Nanobody substitutions against a VapC family toxin

The target was a type II toxin-antitoxin system VapC family toxin from Actinomycetes: MTSAFEPAHRWYLDTSAALKLFADEAESDALEQAILESSPQIFSSTLLETELRRVAVRHPEIAQSEISDFLQSIELVTLTQAAFRLAGQLPGATLRSLDALHLTAALLGGASAIVTYDRRLQAAARNMGLTALAPGQTQLP

The starting nanobody, numbered sequentially along its chain, was: EVQLVESGGGVVQPGGSLRLSCVASRITLNSPMMAWYRQTPGNQRDWLATIMLNRPPSYADSVKGRFTVSRDNAKNTVYLQMNSLRPEDTALYYCRDYKYGYWGQGTLVTVSS

This is the structural model for those sequences.
Amino acid sequence: MTSAFEPAHRWYLDTSAALKLFADEAESDALEQAILESSPQIFSSTLLETELRRVAVRHPEIAQSEISDFLQSIELVTLTQAAFRLAGQLPGATLRSLDALHLTAALLGGASAIVTYDRRLQAAARNMGLTALAPGQTQLP
Amino acid sequence: EVQLVESGGGVVQPGGSLRLSCVASRITLNSPMMAWYRQTPGNQRDWLATIMLNRPPSYADSVKGRFTVSRDNAKNTVYLQMNSLRPEDTALYYCRDYKYGYWGQGTLVTVSS
Repeated sequence: MTSAFEPAHRWYLDTSAALKLFADEAESDALEQAILESSPQIFSSTLLETELRRVAVRHPEIAQSEISDFLQSIELVTLTQAAFRLAGQLPGATLRSLDALHLTAALLGGASAIVTYDRRLQAAARNMGLTALAPGQTQLP
Repeated sequence: EVQLVESGGGVVQPGGSLRLSCVASRITLNSPMMAWYRQTPGNQRDWLATIMLNRPPSYADSVKGRFTVSRDNAKNTVYLQMNSLRPEDTALYYCRDYKYGYWGQGTLVTVSS
């Protein structure tokens, strides 16, 4: 089977990264530039549905219809019961349940990298051999 | 098979204008981010412009002020308006979708005097 195009690679965006694509935040320009430079397919999971709608609840200037439009613009993989079981078994005593689900969704969705600005999730991804990206994030000394 | 199709290329004189179109078969072009690129023989594709669903568009310095991106959701089409064209704008022009990861086939623009 012959591919007519360059090899596809996929970046999973957690909610911290998706917000920077949705709105103007400090790292939004750097994230855009990284996407342009790497040319990935971008995706997330159904966790983003809940988390972004919670953002609109906290920020009433954002309409739920705007969140709906953005969610329709992104491929969202569904978390199955098997995904929940795998997420519950991930190593790392400090890894929180929602972060474990994001990481599991990224791995099952075939991500070559996870894009997240959460340092705990970055560390967990790297410990499992998954590239973690946070374009524009200030490095800690 | 789902494909992006660029059109609107052609031959123009320096200082002229063209409007390129990008349409997709079988899918809605509602990606959070799409981009236009161009390529000359023997070179990598150069980024030109990005159109965002929720953020303002951005442009490469070489085309800023001359090129404008836009989206018409009713026609399922993304456009690149190119004004004040120069001979160095001669290239094969591509659109890129980041939701599905597709490239178009390209449309040729030739600027000659």

All structures and outcomes here were predicted computationally, and none has been tested by experiment.

The first round changed methionine 33 to valine in CDR1, and the design ranked far worse. Met33 had rested against the target's Glu32, Ile35 and Leu36, whereas valine gave no reliable pose. The short, branched side chain may have lacked the reach for this helix. The starting design remained the baseline.

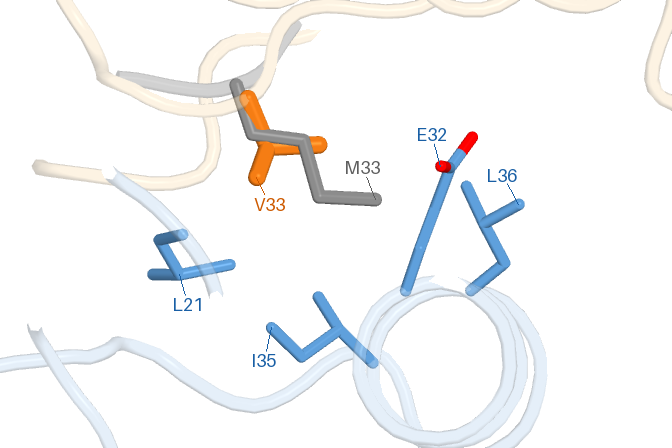
Methionine 33 to valine near target Leu21, Glu32, Ile35 and Leu36, with the old side chain gray, the new one orange and target residues blue. Dashes in these pictures mark polar contacts in a single prediction; a bond that most other predictions lack is treated as absent in the text.

Changing proline 56 to arginine in CDR2 gave a better predicted binder. Proline had only grazed the target's Asp24, while arginine formed a salt bridge with Asp29, joining the binder's Arg55 at an acidic patch. The added charge pairing probably outweighed losses elsewhere, including a hydrogen bond from the binder's Tyr37 to the target's Leu36 backbone. This design became the baseline.

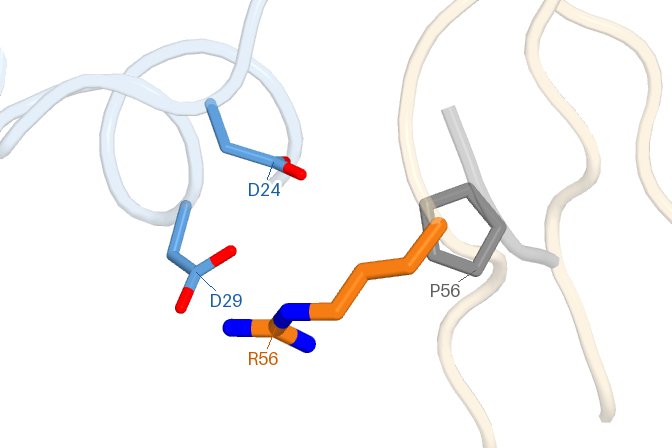
Proline 56 to arginine, with target Asp24 and Asp29.

With threonine 50 to proline, also in CDR2, computed binding went up. Threonine had hydrogen-bonded to the target's Glu32; proline instead made a nonpolar contact with Leu36, and the pose shifted. In CDR1, Ser31 now met the target's Ser73, Pro32 gained Asp69 and Phe70, and Met33 left its earlier partners. The benefit may have come from this reseating as much as from proline itself. Pro50 joined Arg56 in the baseline.

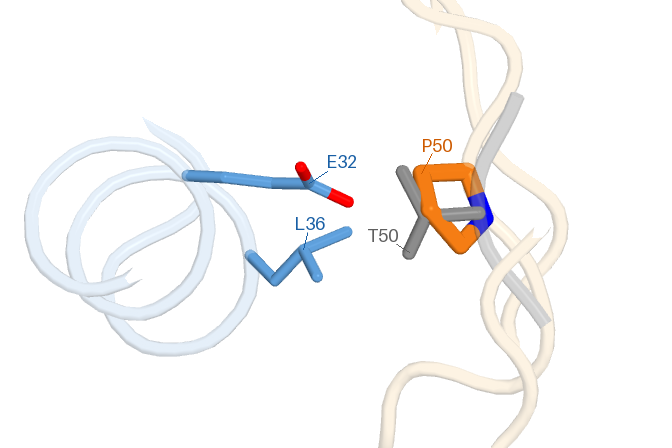
Threonine 50 to proline, with target Glu32 and Leu36.

The next round took serine 58 to arginine and ranked about the same. Serine had scarcely reached the target's Glu32, while arginine formed a salt bridge with it and a hydrogen bond to Gln33. However, the binder's Ser31 and Pro32 lost contacts along the target helix carrying Phe70, which may have cancelled the gain. The baseline kept serine.

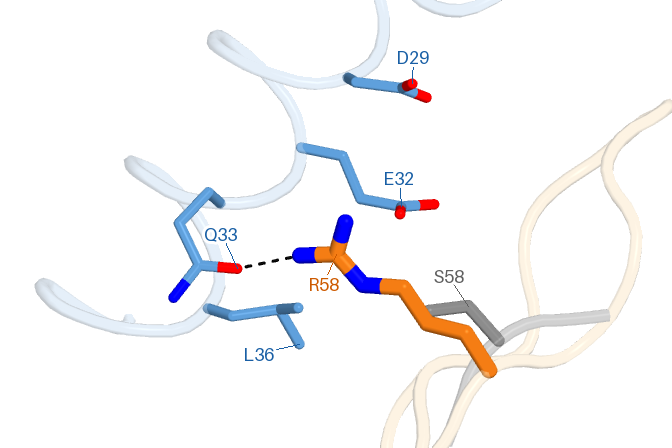
Serine 58 to arginine, with target Asp29, Glu32, Gln33 and Leu36.

Substituting proline 32 to tyrosine in CDR1 was predicted to destabilize the complex. Proline had fitted against the target's Asp69, Phe70 and Ser73, but tyrosine retained only Asp69, and the binder's Arg56 lost its salt bridges. The compact ring apparently suited this helix surface better than a large aromatic one, and it was retained.

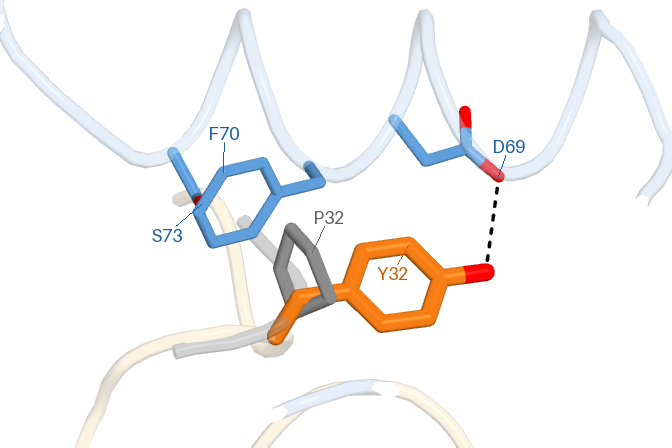
Proline 32 to tyrosine, with target Asp69, Phe70 and Ser73.

In CDR3, tyrosine 100 to lysine was inferior by the score and was dropped. Both residues merely brushed the target's Gln41. A hydrogen bond from the binder's Asn54 to the target's Glu66 disappeared, but the local contacts offered no clear explanation.

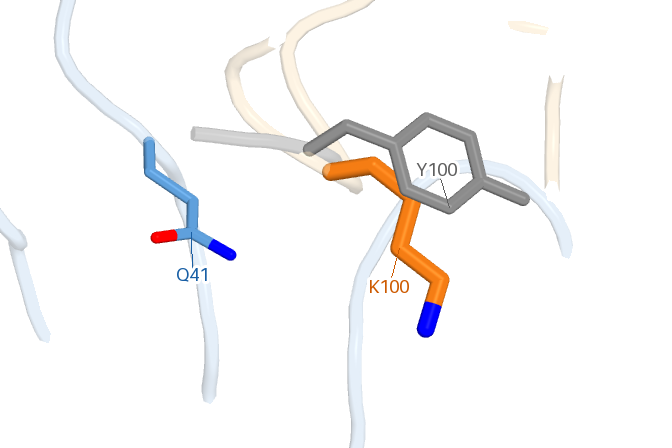
Tyrosine 100 to lysine, with target Gln41.

Next door, lysine 99 to threonine sent computed binding sharply down. Lys99 had hydrogen-bonded through its backbone to the target's Gln41, bonded to the backbone of Gln72, and lain along Ser73, Ile74 and Glu75. Threonine kept only the Ser73 and Ile74 contacts. It was probably too short to span this site, and it also lacked the positive charge. Lysine stayed.

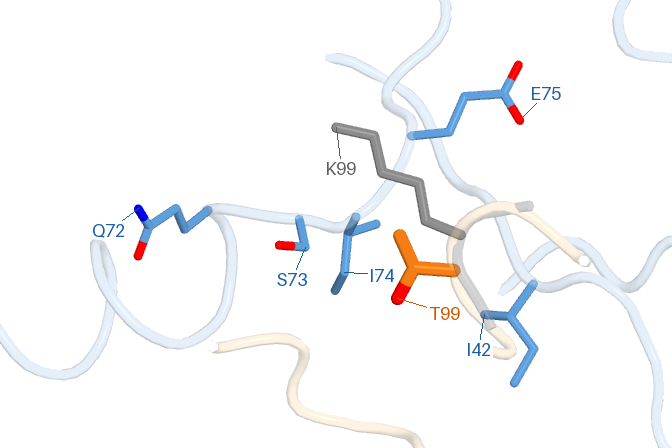
Lysine 99 to threonine, with target Ile42, Gln72, Ser73, Ile74 and Glu75.

Back in CDR2, asparagine 54 to isoleucine produced a much poorer predicted binder. The hydrogen bond to the target's Glu66 gave way to packing against Phe22, and the neighbouring Arg55 lost its bond to the target's Ala23 backbone. A hydrophobic contact seemed a poor exchange for the amide's polar one, and the substitution was discarded.

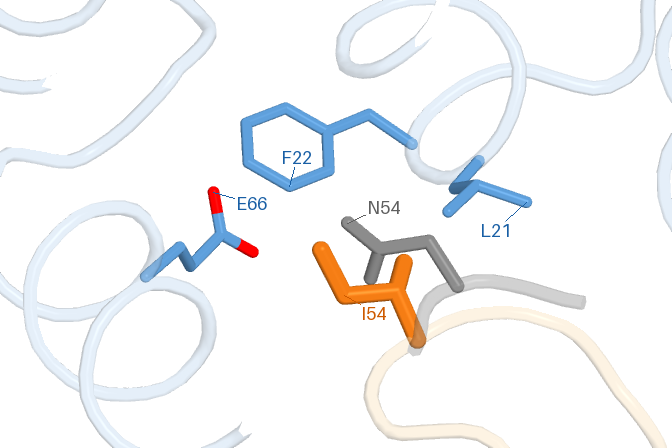
Asparagine 54 to isoleucine, with target Leu21, Phe22 and Glu66.

The design with tyrosine 98 to histidine in CDR3 ranked far worse and was set aside. Tyr98 had nestled among the target's Ile35, Ser39, Pro40 and Ile42, pairing backbone to backbone with Ile42. Histidine preserved that pairing and added a hydrogen bond to the Pro40 backbone, but no longer packed against Pro40 or Ile42. The smaller, more polar ring probably filled this largely nonpolar site less well.

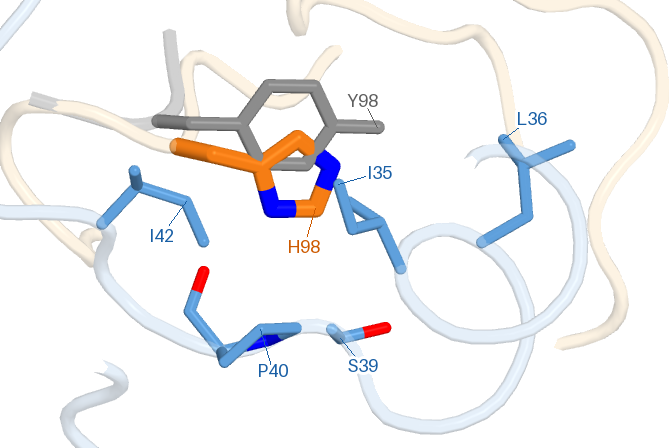
Tyrosine 98 to histidine, with target Ile35, Leu36, Ser39, Pro40 and Ile42.

Computed binding fell with arginine 56 to asparagine. In the baseline, Arg56 formed salt bridges with the target's Asp24 and Asp29, while the shorter, neutral asparagine held no lasting contact. Hydrogen-bonding ability alone seemed insufficient here, so arginine remained.

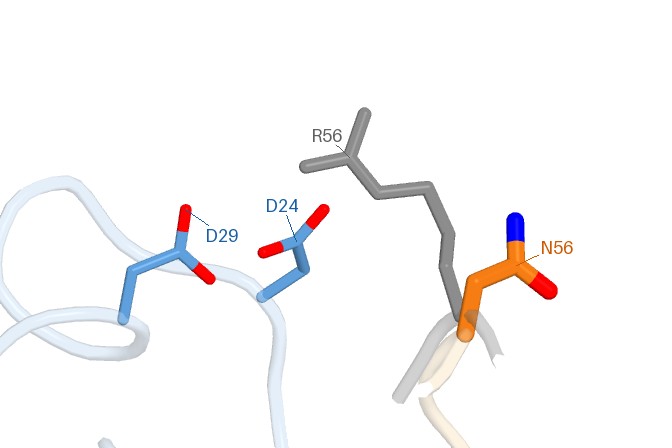
Arginine 56 to asparagine, with target Asp24 and Asp29.

Changing lysine 99 to arginine left the score essentially unchanged. Arginine preserved the hydrogen bonds to the target's Gln41 and Gln72 and the packing on Ser73 and Ile74, though not on Glu75. Set beside threonine, this suggested that a long, basic side chain mattered more than lysine specifically. The baseline did not change.

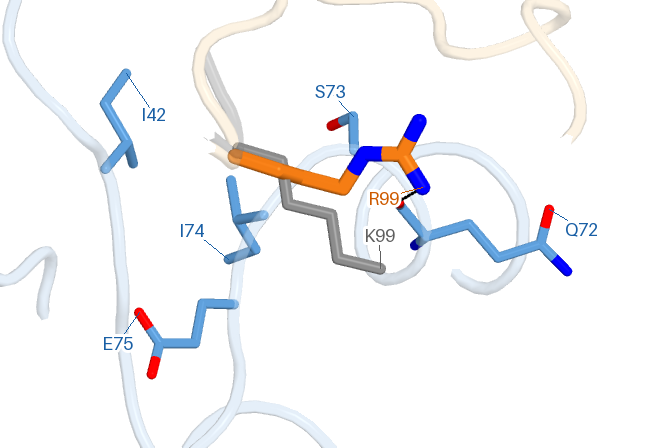
Lysine 99 to arginine, with target Ile42, Gln72, Ser73, Ile74 and Glu75.

A round with methionine 33 to tryptophan gave a poorer predicted binder. In the shifted pose, Met33 lay against the target's Leu21, Ile42, Phe70 and Ser73. Tryptophan kept these and added Ile35 and Ile74, yet the binder's Arg56 lost its salt bridges. The rigid ring may have pushed CDR2 out of place. Together with the valine result, this pointed to a flexible side chain of intermediate size, and methionine stayed.

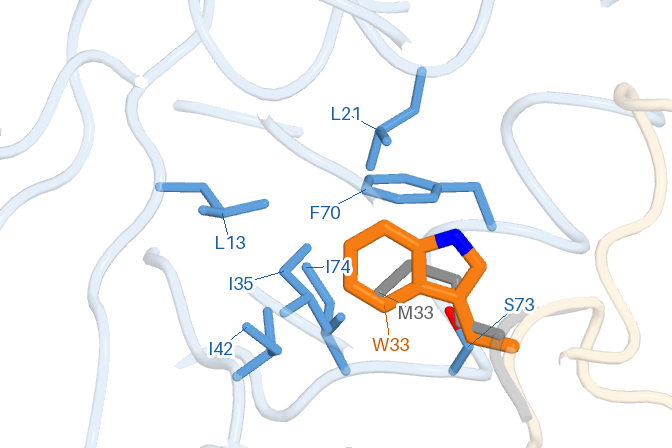
Methionine 33 to tryptophan, with target Leu13, Leu21, Ile35, Ile42, Phe70, Ser73 and Ile74.

At the base of CDR3, arginine 96 to serine was predicted to destabilize the complex and was not kept. Arginine had hydrogen-bonded to the backbone of the target's Ser39 and Pro40, presumably through their carbonyls. Serine, likely too short to reach that loop, made no persistent contact, and the binder's Ser31 and Pro32 lost packing as well.

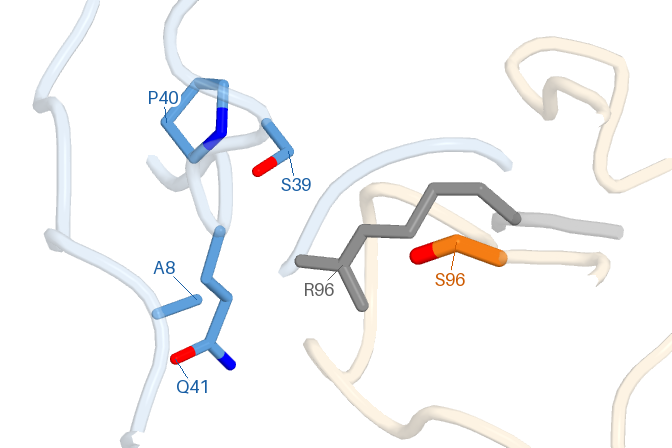
Arginine 96 to serine, with target Ala8, Ser39, Pro40 and Gln41.

Substituting alanine 35 to phenylalanine at the end of CDR1 was far inferior by the score. Alanine had only just touched the target's Leu36, and with phenylalanine no dependable pose emerged. That light contact probably did not mean there was room for a ring. Alanine was retained.

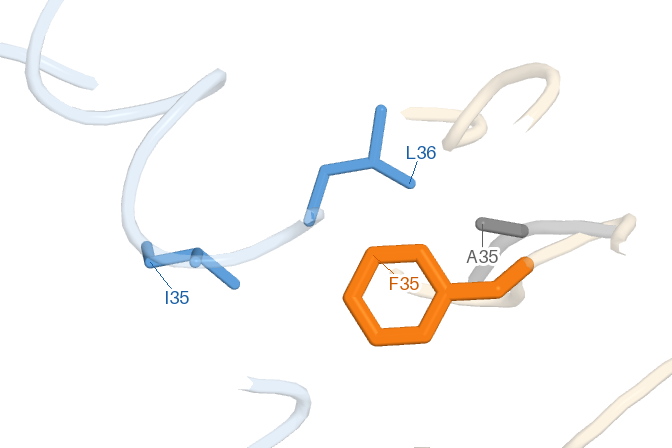
Alanine 35 to phenylalanine, with target Ile35 and Leu36.

With arginine 56 to glycine, the design ranked worse and was rejected. The salt bridges to the target's Asp24 and Asp29 vanished, and CDR1 lost contacts too. Proline, asparagine and glycine had all fared worse than arginine here, consistent with a need for positive charge within reach of the aspartates.

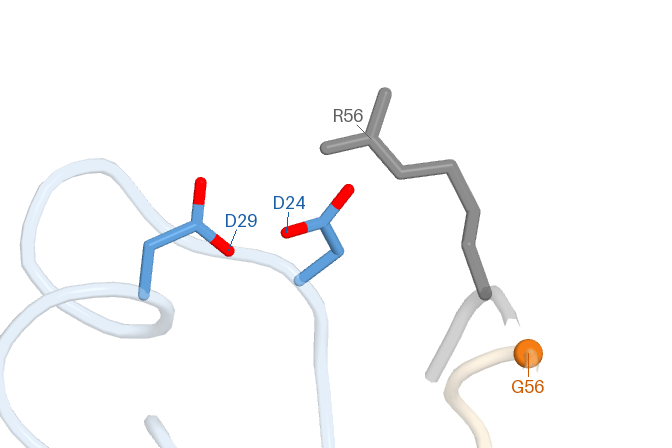
Arginine 56 to glycine, with target Asp24 and Asp29.

Trimming tyrosine 98 to alanine lowered computed binding, and tyrosine stayed. Alanine kept the backbone pairing and packing with the target's Ile42 but lost Ile35, Ser39 and Pro40. The penalty was smaller than with histidine, so size alone could not explain both results. A polar ring may have been more costly here than empty space.

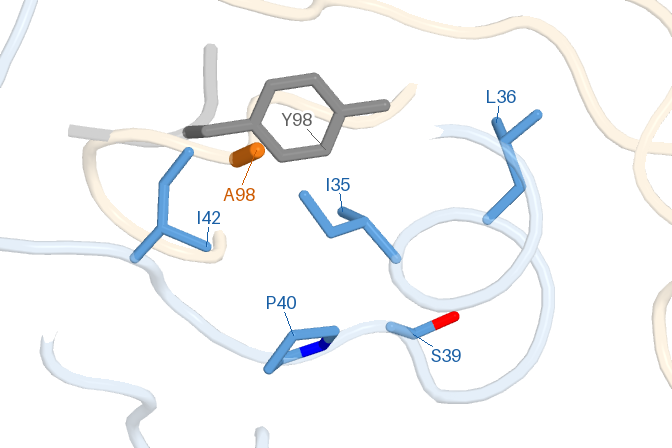
Tyrosine 98 to alanine, with target Ile35, Leu36, Ser39, Pro40 and Ile42.

The best design carried proline 56 to arginine and threonine 50 to proline. It ranked far better than the start and had a confidently predicted interface. Its sequence was: EVQLVESGGGVVQPGGSLRLSCVASRITLNSPMMAWYRQTPGNQRDWLAPIMLNRRPSYADSVKGRFTVSRDNAKNTVYLQMNSLRPEDTALYYCRDYKYGYWGQGTLVTVSS

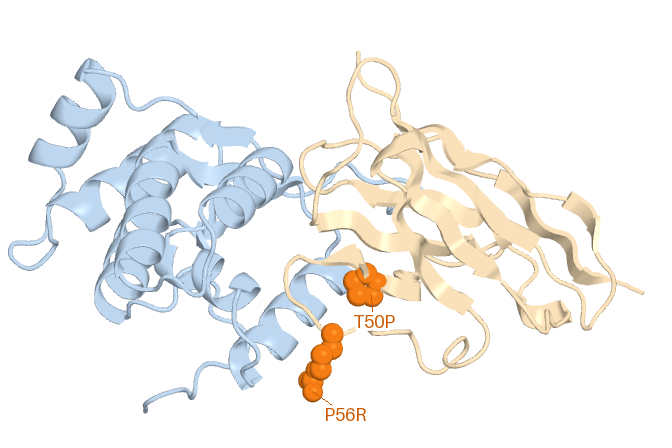
The final complex, with the target pale blue, the binder pale orange and the side chains that differ from the start as orange spheres.

Overall, the predictions favored positive charge in CDR2 facing the target's Asp24, Asp29 and Glu32, supplied by Arg56 and the untested Arg55, with polar Asn54 bonding to Glu66. They favored closely fitted nonpolar residues elsewhere: Pro50 on the target's Leu36, compact Pro32 against the Phe70 helix, and flexible Met33 among Leu21, Ile42 and Phe70. In CDR3, they preferred Arg96 reaching the target's Ser39 and Pro40 backbone, Tyr98 packing and pairing with Ile42, and lysine or arginine at 99 reaching Gln72. Tyrosine was also preferred to lysine at 100, for unclear reasons.

The changes to avoid in the binder were bulky rings at 32, 33 and 35, shortened side chains at 33, 56, 96, 98 and 99, isoleucine at 54 and histidine at 98. Extra local contacts, as at 33 and 58, brought no predicted gain when contacts elsewhere were lost.